Designing an antibody Fv against a RelE/StbE toxin

The target is the bacterial RelE/StbE replicon stabilization toxin.

Target sequence: MTWTVEWDDRARRELRQLDQQVQRDVLKYFSGRIATGKDPRSFGKPLQHELQGLWRYRIGNYRAICHIDNDHLVVLVVAIGHRRQVYQ

Starting Fv, with VH and VL each numbered sequentially: VH: EVQLLESGPELVRLGASVKVSCKASGYTNSIDVMYWVKQSHGKSLEWIGYIVPANDKISYNQKFKGKATLTVDKSSSTAFMHLNSLTSEDSAVYYCARGLYDHVDDDFDMYWGQGTSVTVSS VL: DIVMTQAAPSVPVTPGESVSISCRSSKSLLDSKGNNALYWFLQRPGQSPQLLIYRGSNRGSGVPDRFSGSGSGTAFTLRISKVEAEDVGVYYCMQHLETPHTFGGGTKLDVK

Folding the sequences together gives this model.
């Protein structure tokens, strides 16, 4: 049994708005980490307070927010973004 | 721009129920937490609870467990609060608020609806 | 529950003067990351609350720099320098350390 990565509708839209190379880098980040067989929480940081239960992953200048489903071994990406202001 | 629009004033009878809606608009690059707050006349603010749409997490102030039920419709970006078994002590203005947690920076912001007046009469 | 106390229910002020509003908590609000879990809100007459200060001293978006938060642990102060007529309203502190989040009783700023 192995972990899989899924993307909710919002995160999928956000990913598609990024440059194609960034999209590939993000997908490679998750696939590479999951290929190690490690618990996906080992390469992320837990969020706190109201956001407890969500996890943040650093991918260069980008951050992905994930929900971890232990029952189905799914890393569900619920948001992705970066610090640039170009979309203003 | 971020806006929250609540449903209009409600005059309801003792023992009845009411459902307040809160429609969120405006794109944000953040994780949302939808809060509900009660303000009785002449009194301070009380947190009722919150819902996090991203993972469906719900938390209630114990005082409001059994009284309030929080839900969200993600397709319409609308949060709802259902109050049951109304008494005169439930007469208040009810606010929804949208907490915006930036998932890239540690910035935080919060926007409030205009409030919904609920008046419980005999 | 953490009790939040604002000892002054009302503070009169003349436009152009500075004022401080105090808030105390029954328990330290310092979290495990070293942040003070204390927020300040303003509710102007007939309006909904608005965020002024988060995490003790950070101003919310669009909040003028004449508003500043200070304090740590159990004692906190909101300072308003050069008060303007639009600053009239009730100021609430709130703790965000643990649920249920609780508010102070409010301090009305009476701008003359």
């Amino acid at each position: 049994m192995t972990w899989t990565v899924e993307w909710d509708d919002r995160a999928r839209r956000e990913l598609r708005q990024l440059d194609q190379q960034v999209q590939r880098d993000v997908l490679k980040y998750f696939s590479g980490r999951i290929a190690t067989g490690k618990d996906p929480r080992s390469f992320g940081k837990p969020l706190q307070h109201e956001l407890q239960g969500l996890w943040r992953y650093r991918i260069g200048n980008y951050r992905a927010i994930c929900h971890i489903d232990n029952d189905h071994l799914v890393v569900l990406v619920v948001a992705i973004g970066h610090r640039r202001q170009v979309y203003q | 721009e971020v806006q929250l629009l609540e449903s209009g004033p409600e005059l309801v009878r003792l023992g009845a129920s009411v459902k307040v809606s809160c429609k969120a608009s405006g794109y944000t690059n953040s994780i949302d937490v939808m809060y509900w707050v009660k303000q009785s006349h002449g009194k301070s603010l009380e947190w009722i609870g919150y819902i996090v749409p991203a993972n469906d997490k719900i938390s209630y102030n114990q005082k409001f467990k059994g009284k309030a039920t929080l839900t969200v419709d993600k397709s319409s970006s609308t949060a709802f609060m259902h109050l049951n078994s109304l008494t005169s002590e439930d007469s208040a203005v009810y606010y929804c608020a949208r907490g915006l947690y930036d998932h890239v920076d540690d910035d935080f912001d919060m926007y409030w609806g205009q409030g919904t007046s609920v008046t419980v009469s005999s | 529950d953490i009790v939040m106390t604002q000892a002054a229910p009302s503070v009169p002020v003349t436009p152009g003067e500075s004022v401080s509003i105090s808030c105390r908590s029954s328990k330290s609000l310092l979290d495990s990351k070293g942040n003070n879990a204390l927020y300040w809100f303003l509710q102007r007459p007939g309006q909904s609350p608005q965020l002024l200060i988060y995490r003790g001293s950070n101003r919310g978006s669009g909040v003028p720099d004449r508003f500043s938060g200070s304090g740590s642990g159990t004692a906190f102060t909101l300072r308003i320098s050069k008060v303007e007529a639009e600053d009239v309203g009730v100021y609430y502190c709130m703790q965000h350390l643990e649920t249920p989040h609780t508010f102070g009783g409010g301090t009305k700023l009476d701008v003359k």

Every structure here, and every gain, loss or tie, is a computational estimate rather than a measurement.

1. Problem: What happens when VH Ser30, in CDR-H1, changes to Gly? Solution: The variant ranks about level with the starting design, which remains the parent, the design on which the next trial builds. VH Ser30 hydrogen-bonds to target Arg10 through its backbone, and glycine does the same, so the side chain appears dispensable.

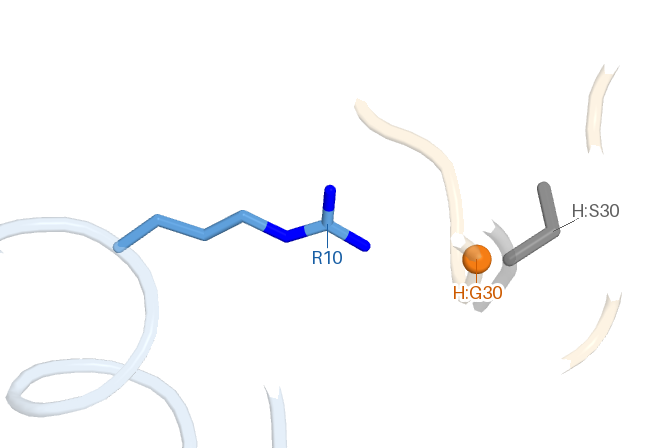
VH Ser30 to Gly beside target Arg10, with the old side chain in gray, the new one in orange and the target in blue. These views use one predicted model apiece and draw its polar contacts as dashes; the description keeps to bonds found in a majority of the models.

2. Problem: What comes of combining VH Tyr35 to Phe, VH Asp105 to Asn, VL Asp31 to Leu and VL Ser32 to Gly? Solution: The prediction is essentially unchanged, and the parent stays. In CDR-H1, VH Phe35 still lies against target Glu50 but lacks the hydroxyl that bonded to it. The other changed positions graze the target at most. Elsewhere, VH His103 trades packing against target Ala79 and Ile80 for a backbone bond to Arg56, and CDR-H1 picks up contacts, so gains and losses may cancel.

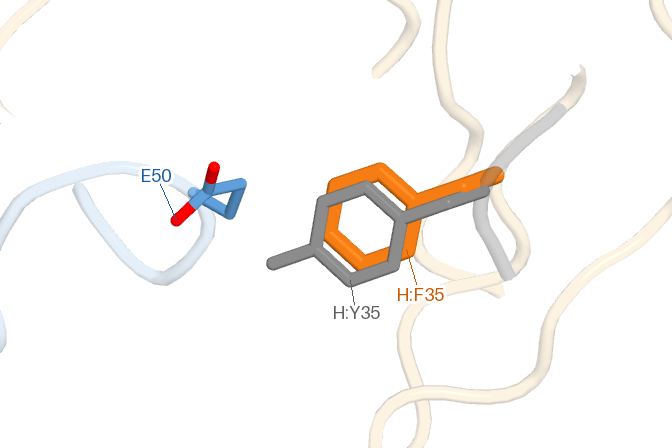
VH Tyr35 to Phe, with target Glu50.

3. Problem: How does the design fare with Ile31 to Asn, Tyr35 to Lys, Tyr50 to Glu and Asn55 to Leu, all in VH? Solution: It ranks far lower, and no binding pose is predicted reliably. In the parent, VH Ile31 meets target Leu51 and Ile65, both tyrosines lie against target Glu50, and VH Asn55 rests on target Leu54 and His67. Making a hydrophobic contact polar and putting an acid near Glu50 are plausible costs, but the changes cannot be judged separately.

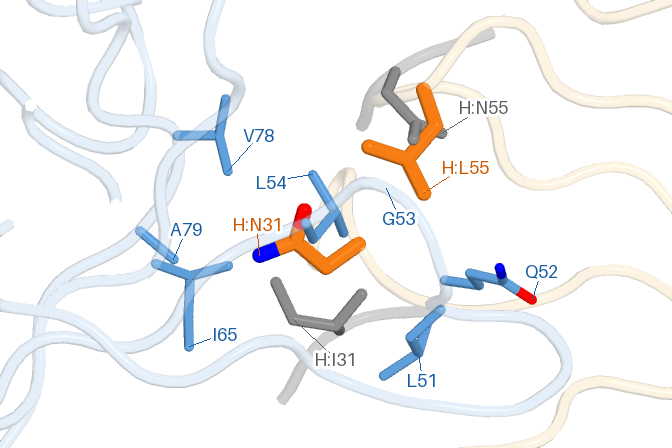
VH Ile31 to Asn and Asn55 to Leu, laid onto the parent's pose near target Leu51, Leu54 and Ile65.

4. Problem: Within CDR-H1, what do VH Thr28 to Phe and VH Val33 to Ala do together? Solution: They are predicted to destabilize the complex greatly, leaving its arrangement uncertain. The parent bonds to target Arg10 through the backbone of VH Thr28 and presses VH Val33 against target Glu50. Alanine may leave a gap, or the bulky ring may disturb the loop; this trial cannot say which.

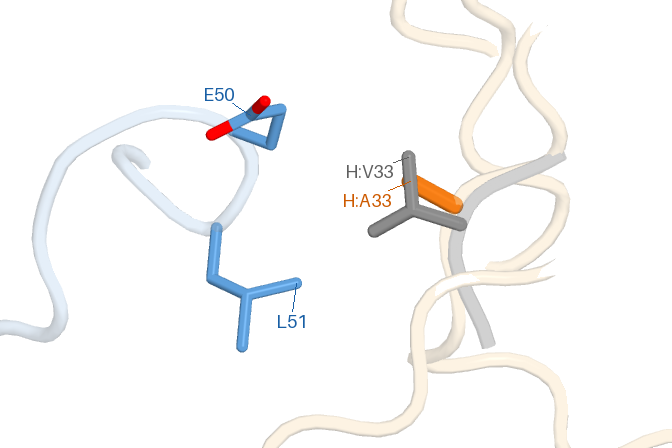
VH Val33 to Ala, laid onto the parent's pose beside target Glu50 and Leu51.

5. Problem: What follows from VH His103 to Asp, in CDR-H3? Solution: The variant comes out behind in the prediction. Histidine lies across target strand residues Ile65, Ala79, Ile80 and Gly81 and bonds to the Gly81 backbone. Aspartate instead forms salt bridges with target Arg63 and Arg83. The pose shifts, and VH Thr28 and Ser30 lose their bonds to target Arg10. Charge pairing apparently does not repay the loss of a ring over this largely nonpolar patch.

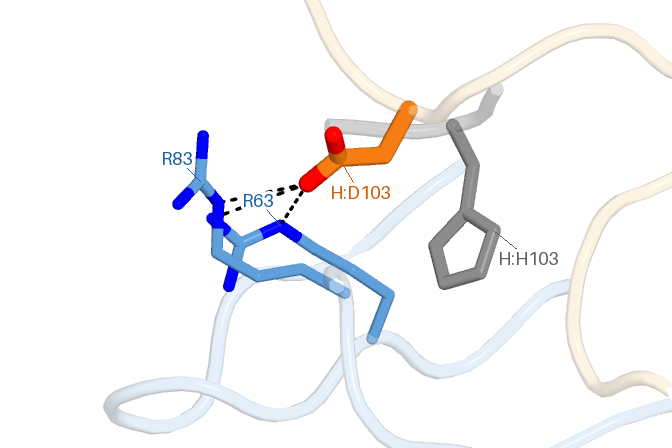
VH His103 to Asp with target Arg63 and Arg83, the old binder laid onto the new pose.

6. Problem: Where does VH Tyr50 to Asp, in CDR-H2, leave the design? Solution: It ranks lower than the parent. The tyrosine packs against target Glu50, whereas the variant has no dependable pose from which to read contacts. A reasonable inference is that aspartate both removes a broad packing surface and repels the glutamate.

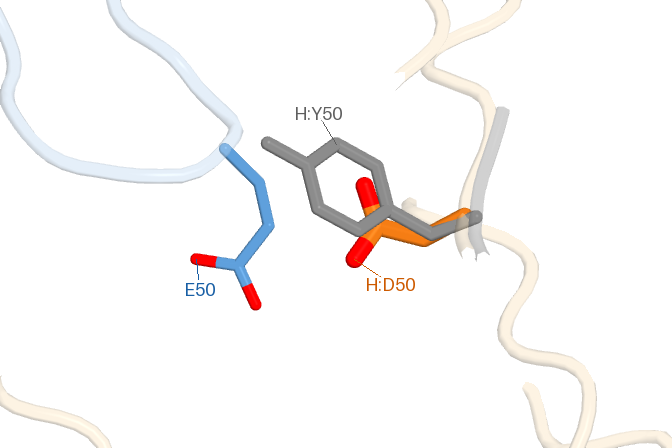
VH Tyr50 to Asp, next to target Glu50.

7. Problem: What is the effect of VH Tyr101 to Asp, in CDR-H3, with VL Asp31 to Thr, in CDR-L1? Solution: The pair falls far behind in the prediction, and the Fv cannot be placed with confidence. In the parent, VH Tyr101 covers target Leu51, while VL Asp31 only brushes target His49. The tyrosine has more to lose and is the likelier cause, although this trial does not isolate it.

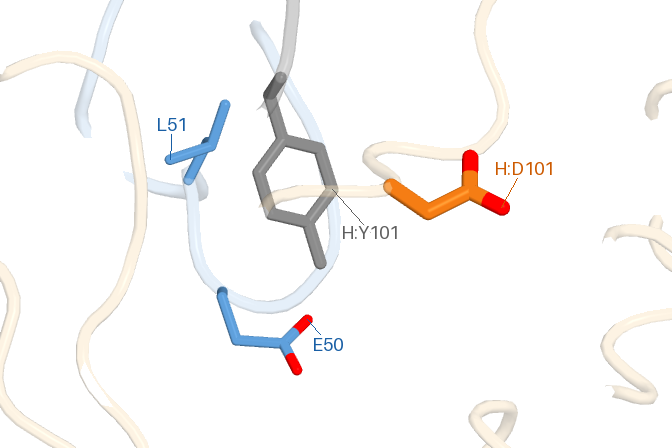
VH Tyr101 to Asp, laid onto the parent's pose near target Glu50 and Leu51.

8. Problem: How do VH Val104 to Ala, in CDR-H3, and VL His96 to Asn, in CDR-L3, affect the complex? Solution: They are predicted to stabilize it, and both enter the new parent. VH Ala104 gives up valine's broad packing around target Arg63, Gly81 and His82, while its backbone bonds to target Arg56. VL Asn96 keeps histidine's contacts with target His49 and Glu50 and adds a backbone bond to His49. VL Asp31 now also bonds to that histidine, though VL His101 loses its bond to target Glu50. A closer fit around His49 may explain the gain, but neither change can claim it alone.

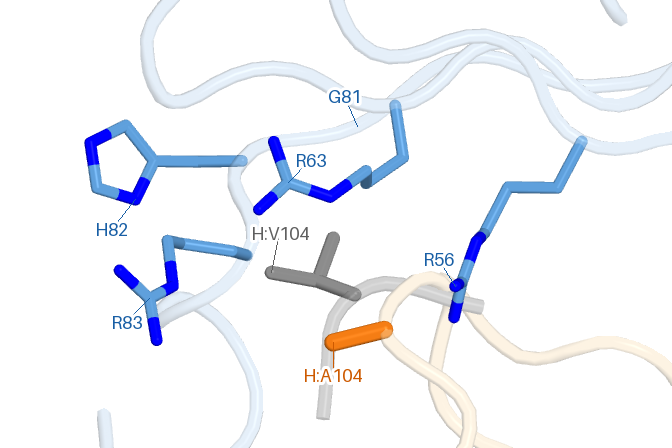
VH Val104 to Ala among target Arg56, Arg63, Gly81, His82 and Arg83.

9. Problem: What results from VH Tyr27 to Asn, VH Ser30 to Gln, VL Leu97 to Asn and VL His101 to Arg? Solution: This combination ranks lower and is set aside. In CDR-L3, VL Arg101 gains a salt bridge with target Glu50, while VL Asn96 stops packing against that residue. VH Gln30 keeps the backbone bond to target Arg10, and the other changed positions make little or no contact. Arginine might crowd the site, but the contacts do not clearly explain the decline.

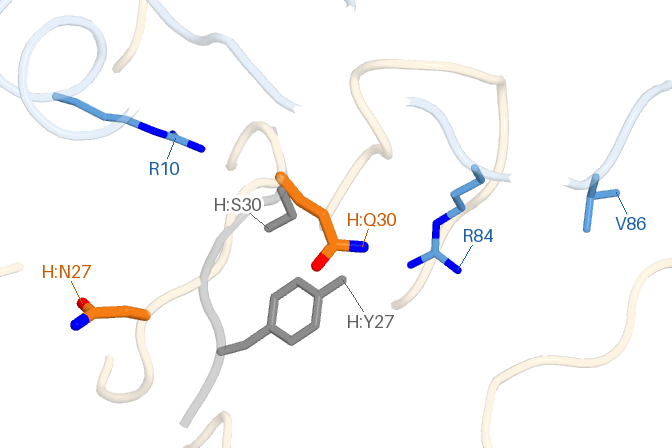
VH Ser30 to Gln and Tyr27 to Asn, with target Arg10, Arg84 and Val86.

10. Problem: What does VH Tyr101 to Asp do on its own? Solution: The change is predicted to destabilize the complex severely, and no trustworthy pose emerges. In this parent, the tyrosine packs against target Leu51 and hydrogen-bonds to target Glu50. A short, negative side chain probably suits neither a hydrophobic neighbor nor an acidic one. This change could by itself account for trial 7.

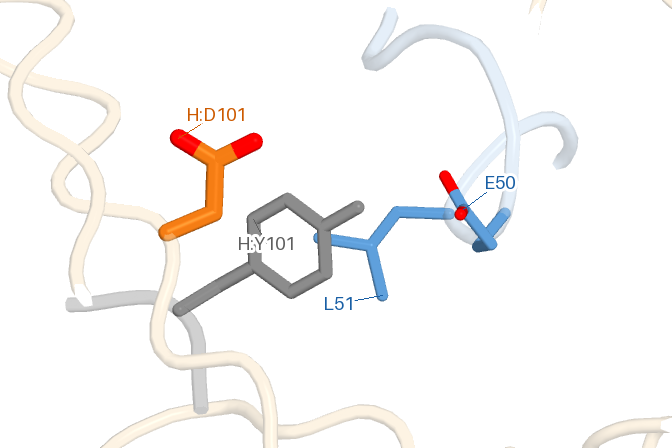
VH Tyr101 to Asp, beside target Glu50 and Leu51.

11. Problem: How does a variant with Tyr27 to Thr, Val52 to Ile, Asn55 to Thr and Asp105 to Leu, all in VH, compare with the parent? Solution: It comes out far behind in the prediction. In CDR-H2, VH Val52 packs against target Leu51 and VH Asn55 against target Leu54 and His67, but their replacements only skim the surface. VH Leu105 gains packing with target Leu47, and VH position 27 still has no lasting contact. A loosened CDR-H2 is a plausible, unproven cause.

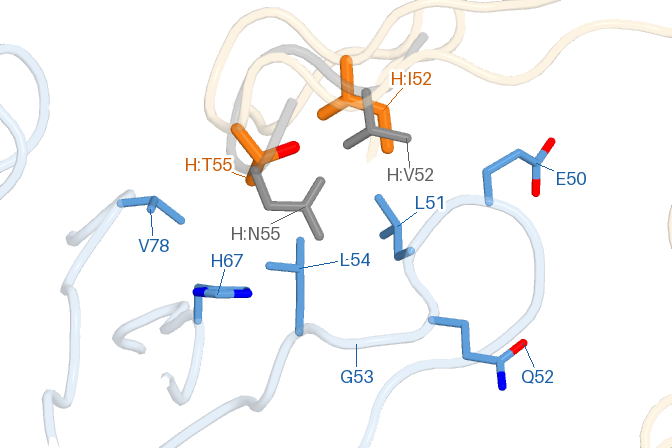
VH Asn55 to Thr and Val52 to Ile, near target Leu51, Leu54 and His67.

12. Problem: What happens when VL Asn96 changes to Arg? Solution: The design ranks lower. Arginine still packs against target His49 and Glu50 and forms a salt bridge with the glutamate, but the backbone bond to His49 disappears. Packing is also lost between VL Asp31 and target His49, and between VH His103 and target Gly81. The long side chain seems to cost more in fit than it earns in charge.

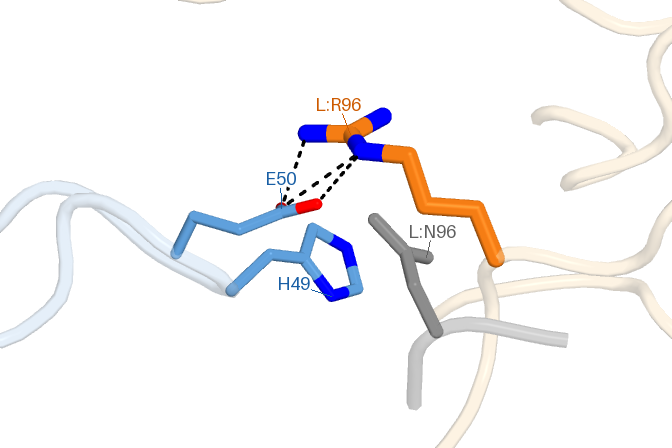
VL Asn96 to Arg, with target His49 and Glu50.

13. Problem: And what of VL Asn96 to Gln? Solution: This is also predicted to destabilize the complex, so asparagine stays. Glutamine keeps a hydrogen bond to target Glu50 but loses the packing against it, along with the packing and backbone bond to target His49. VH Asn29 gains a bond to the backbone of target Ile80, evidently too little to compensate. Since the two amides differ by one methylene group, length probably matters here.

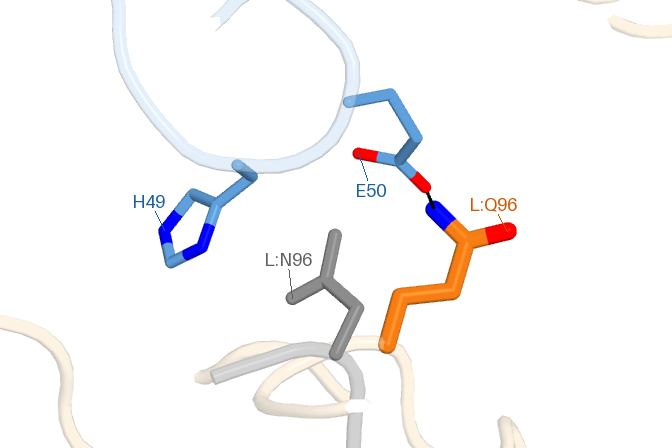
VL Asn96 to Gln, with target His49 and Glu50.

14. Problem: How does the complex respond to VH Lys57 to Leu, in CDR-H2? Solution: The variant finishes behind the parent in the prediction. Lysine donates hydrogen bonds to the backbone of target loop residues Glu50 and Gln52, whereas leucine hardly reaches them. The position appears to need a long side chain with a polar tip.

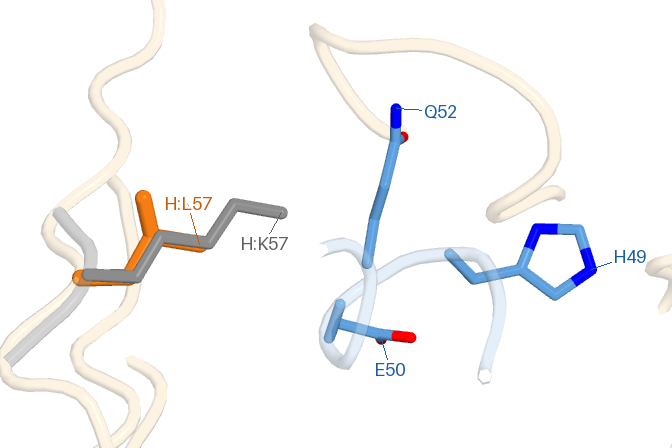
VH Lys57 to Leu, near target His49, Glu50 and Gln52.

15. Problem: What follows from VH His103 to Phe? Solution: The variant ranks higher and becomes the parent. Phenylalanine keeps histidine's packing against target Arg63, Ala79, Ile80 and Gly81 and extends it to Ile65. Elsewhere, VH Val52 and Tyr101 gain packing against target Glu50 as VL Asn96 loses it, and VH Asn55 slips off target His67. Taken with the aspartate of trial 5, this suggests that these strands favor a hydrophobic ring, despite the arginines nearby.

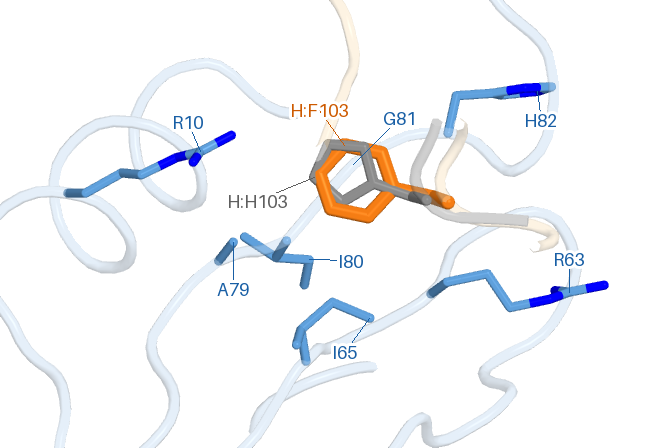
VH His103 to Phe among target Arg63, Ile65, Ala79, Ile80 and Gly81.

16. Problem: What comes of VH Asn55 to Ile, VH Gly99 to Leu, VH Ala104 to Val and VL Lys33 to Asp together? Solution: They come out ahead in the prediction, and all are carried forward. VH Ile55 holds target Leu54 and regains His67. VH Val104 keeps the backbone bond to target Arg56 and spreads its packing from Arg83 to Gly81 and His82. In CDR-L1, VL Asp33 adds a hydrogen bond to target Gln48. VH Leu99 only grazes target Glu50, but its CDR-H3 neighbors Tyr101 and Phe108 now meet target Leu47 and Leu51, respectively, while VH Val52 loses its packing. Fuller nonpolar coverage may help, though no change is isolated. Valine's return also cautions against crediting alanine for trial 8.

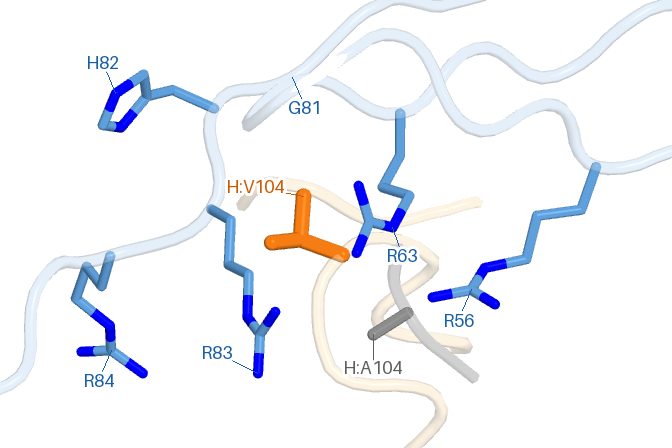
VH Ala104 to Val, with target Arg56, Gly81, His82 and Arg83.

17. Problem: What does VH Asp105 to Trp do in CDR-H3? Solution: Its predicted effect is about neutral, and the parent is retained. Aspartate makes glancing contact with target Arg56, while tryptophan lies against target Arg83 and Arg84. These loop arginines may be too exposed or mobile for the added packing to count.

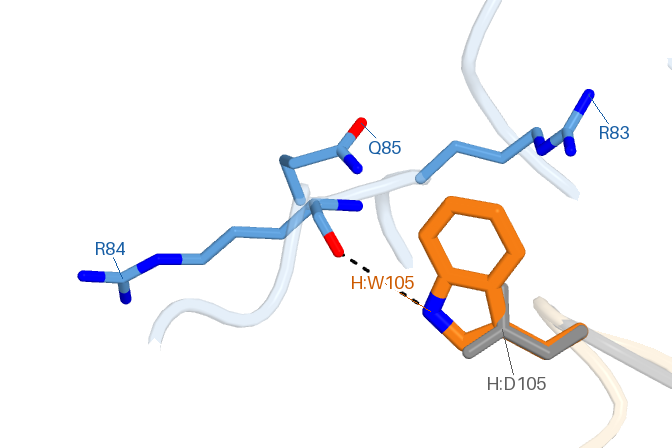
VH Asp105 to Trp, beside target Arg83, Arg84 and Gln85.

The best design is that of trial 16, which ranks far higher than the start and has a confidently predicted interface. It carries VH Asn55 to Ile, Gly99 to Leu and His103 to Phe, plus VL Lys33 to Asp and His96 to Asn.

Final sequence: VH: EVQLLESGPELVRLGASVKVSCKASGYTNSIDVMYWVKQSHGKSLEWIGYIVPAIDKISYNQKFKGKATLTVDKSSSTAFMHLNSLTSEDSAVYYCARLLYDFVDDDFDMYWGQGTSVTVSS VL: DIVMTQAAPSVPVTPGESVSISCRSSKSLLDSDGNNALYWFLQRPGQSPQLLIYRGSNRGSGVPDRFSGSGSGTAFTLRISKVEAEDVGVYYCMQNLETPHTFGGGTKLDVK

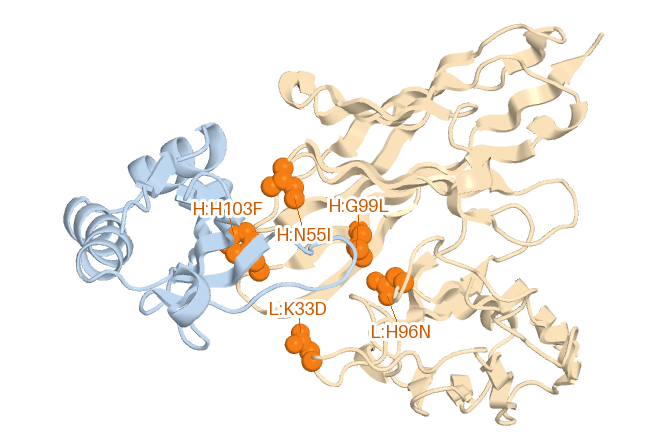
The final complex, with the target in pale blue, the binder in pale orange and side chains that differ from the start as orange spheres.

What, then, does this target want from a binder? Around its loop from Leu47 to Gln52, the predictions favor well-fitted hydrogen bonding: VL Asp33 at target Gln48, VL Asp31 at His49, VH Tyr35 and a short amide at VL position 96 for Glu50, and VH Lys57 reaching the loop's backbone. They also favor hydrophobic cover for target Leu51, supplied by VH Ile31, Tyr101 and Phe108.

On the target's strands, the predictions prefer a nonpolar ring at VH position 103, over Ile65 and Ala79 to Gly81. VH Ile55 and Val104 extend the packing, although their support comes only from combined changes. VH positions 30 and 105 appear more tolerant.

The predictions disfavor aspartate at VH positions 50, 101 and 103, leucine in place of VH Lys57, and the longer glutamine or arginine at VL position 96. They also warn against trading fit for charge: each variant modelled with a new salt bridge ranks lower than its parent.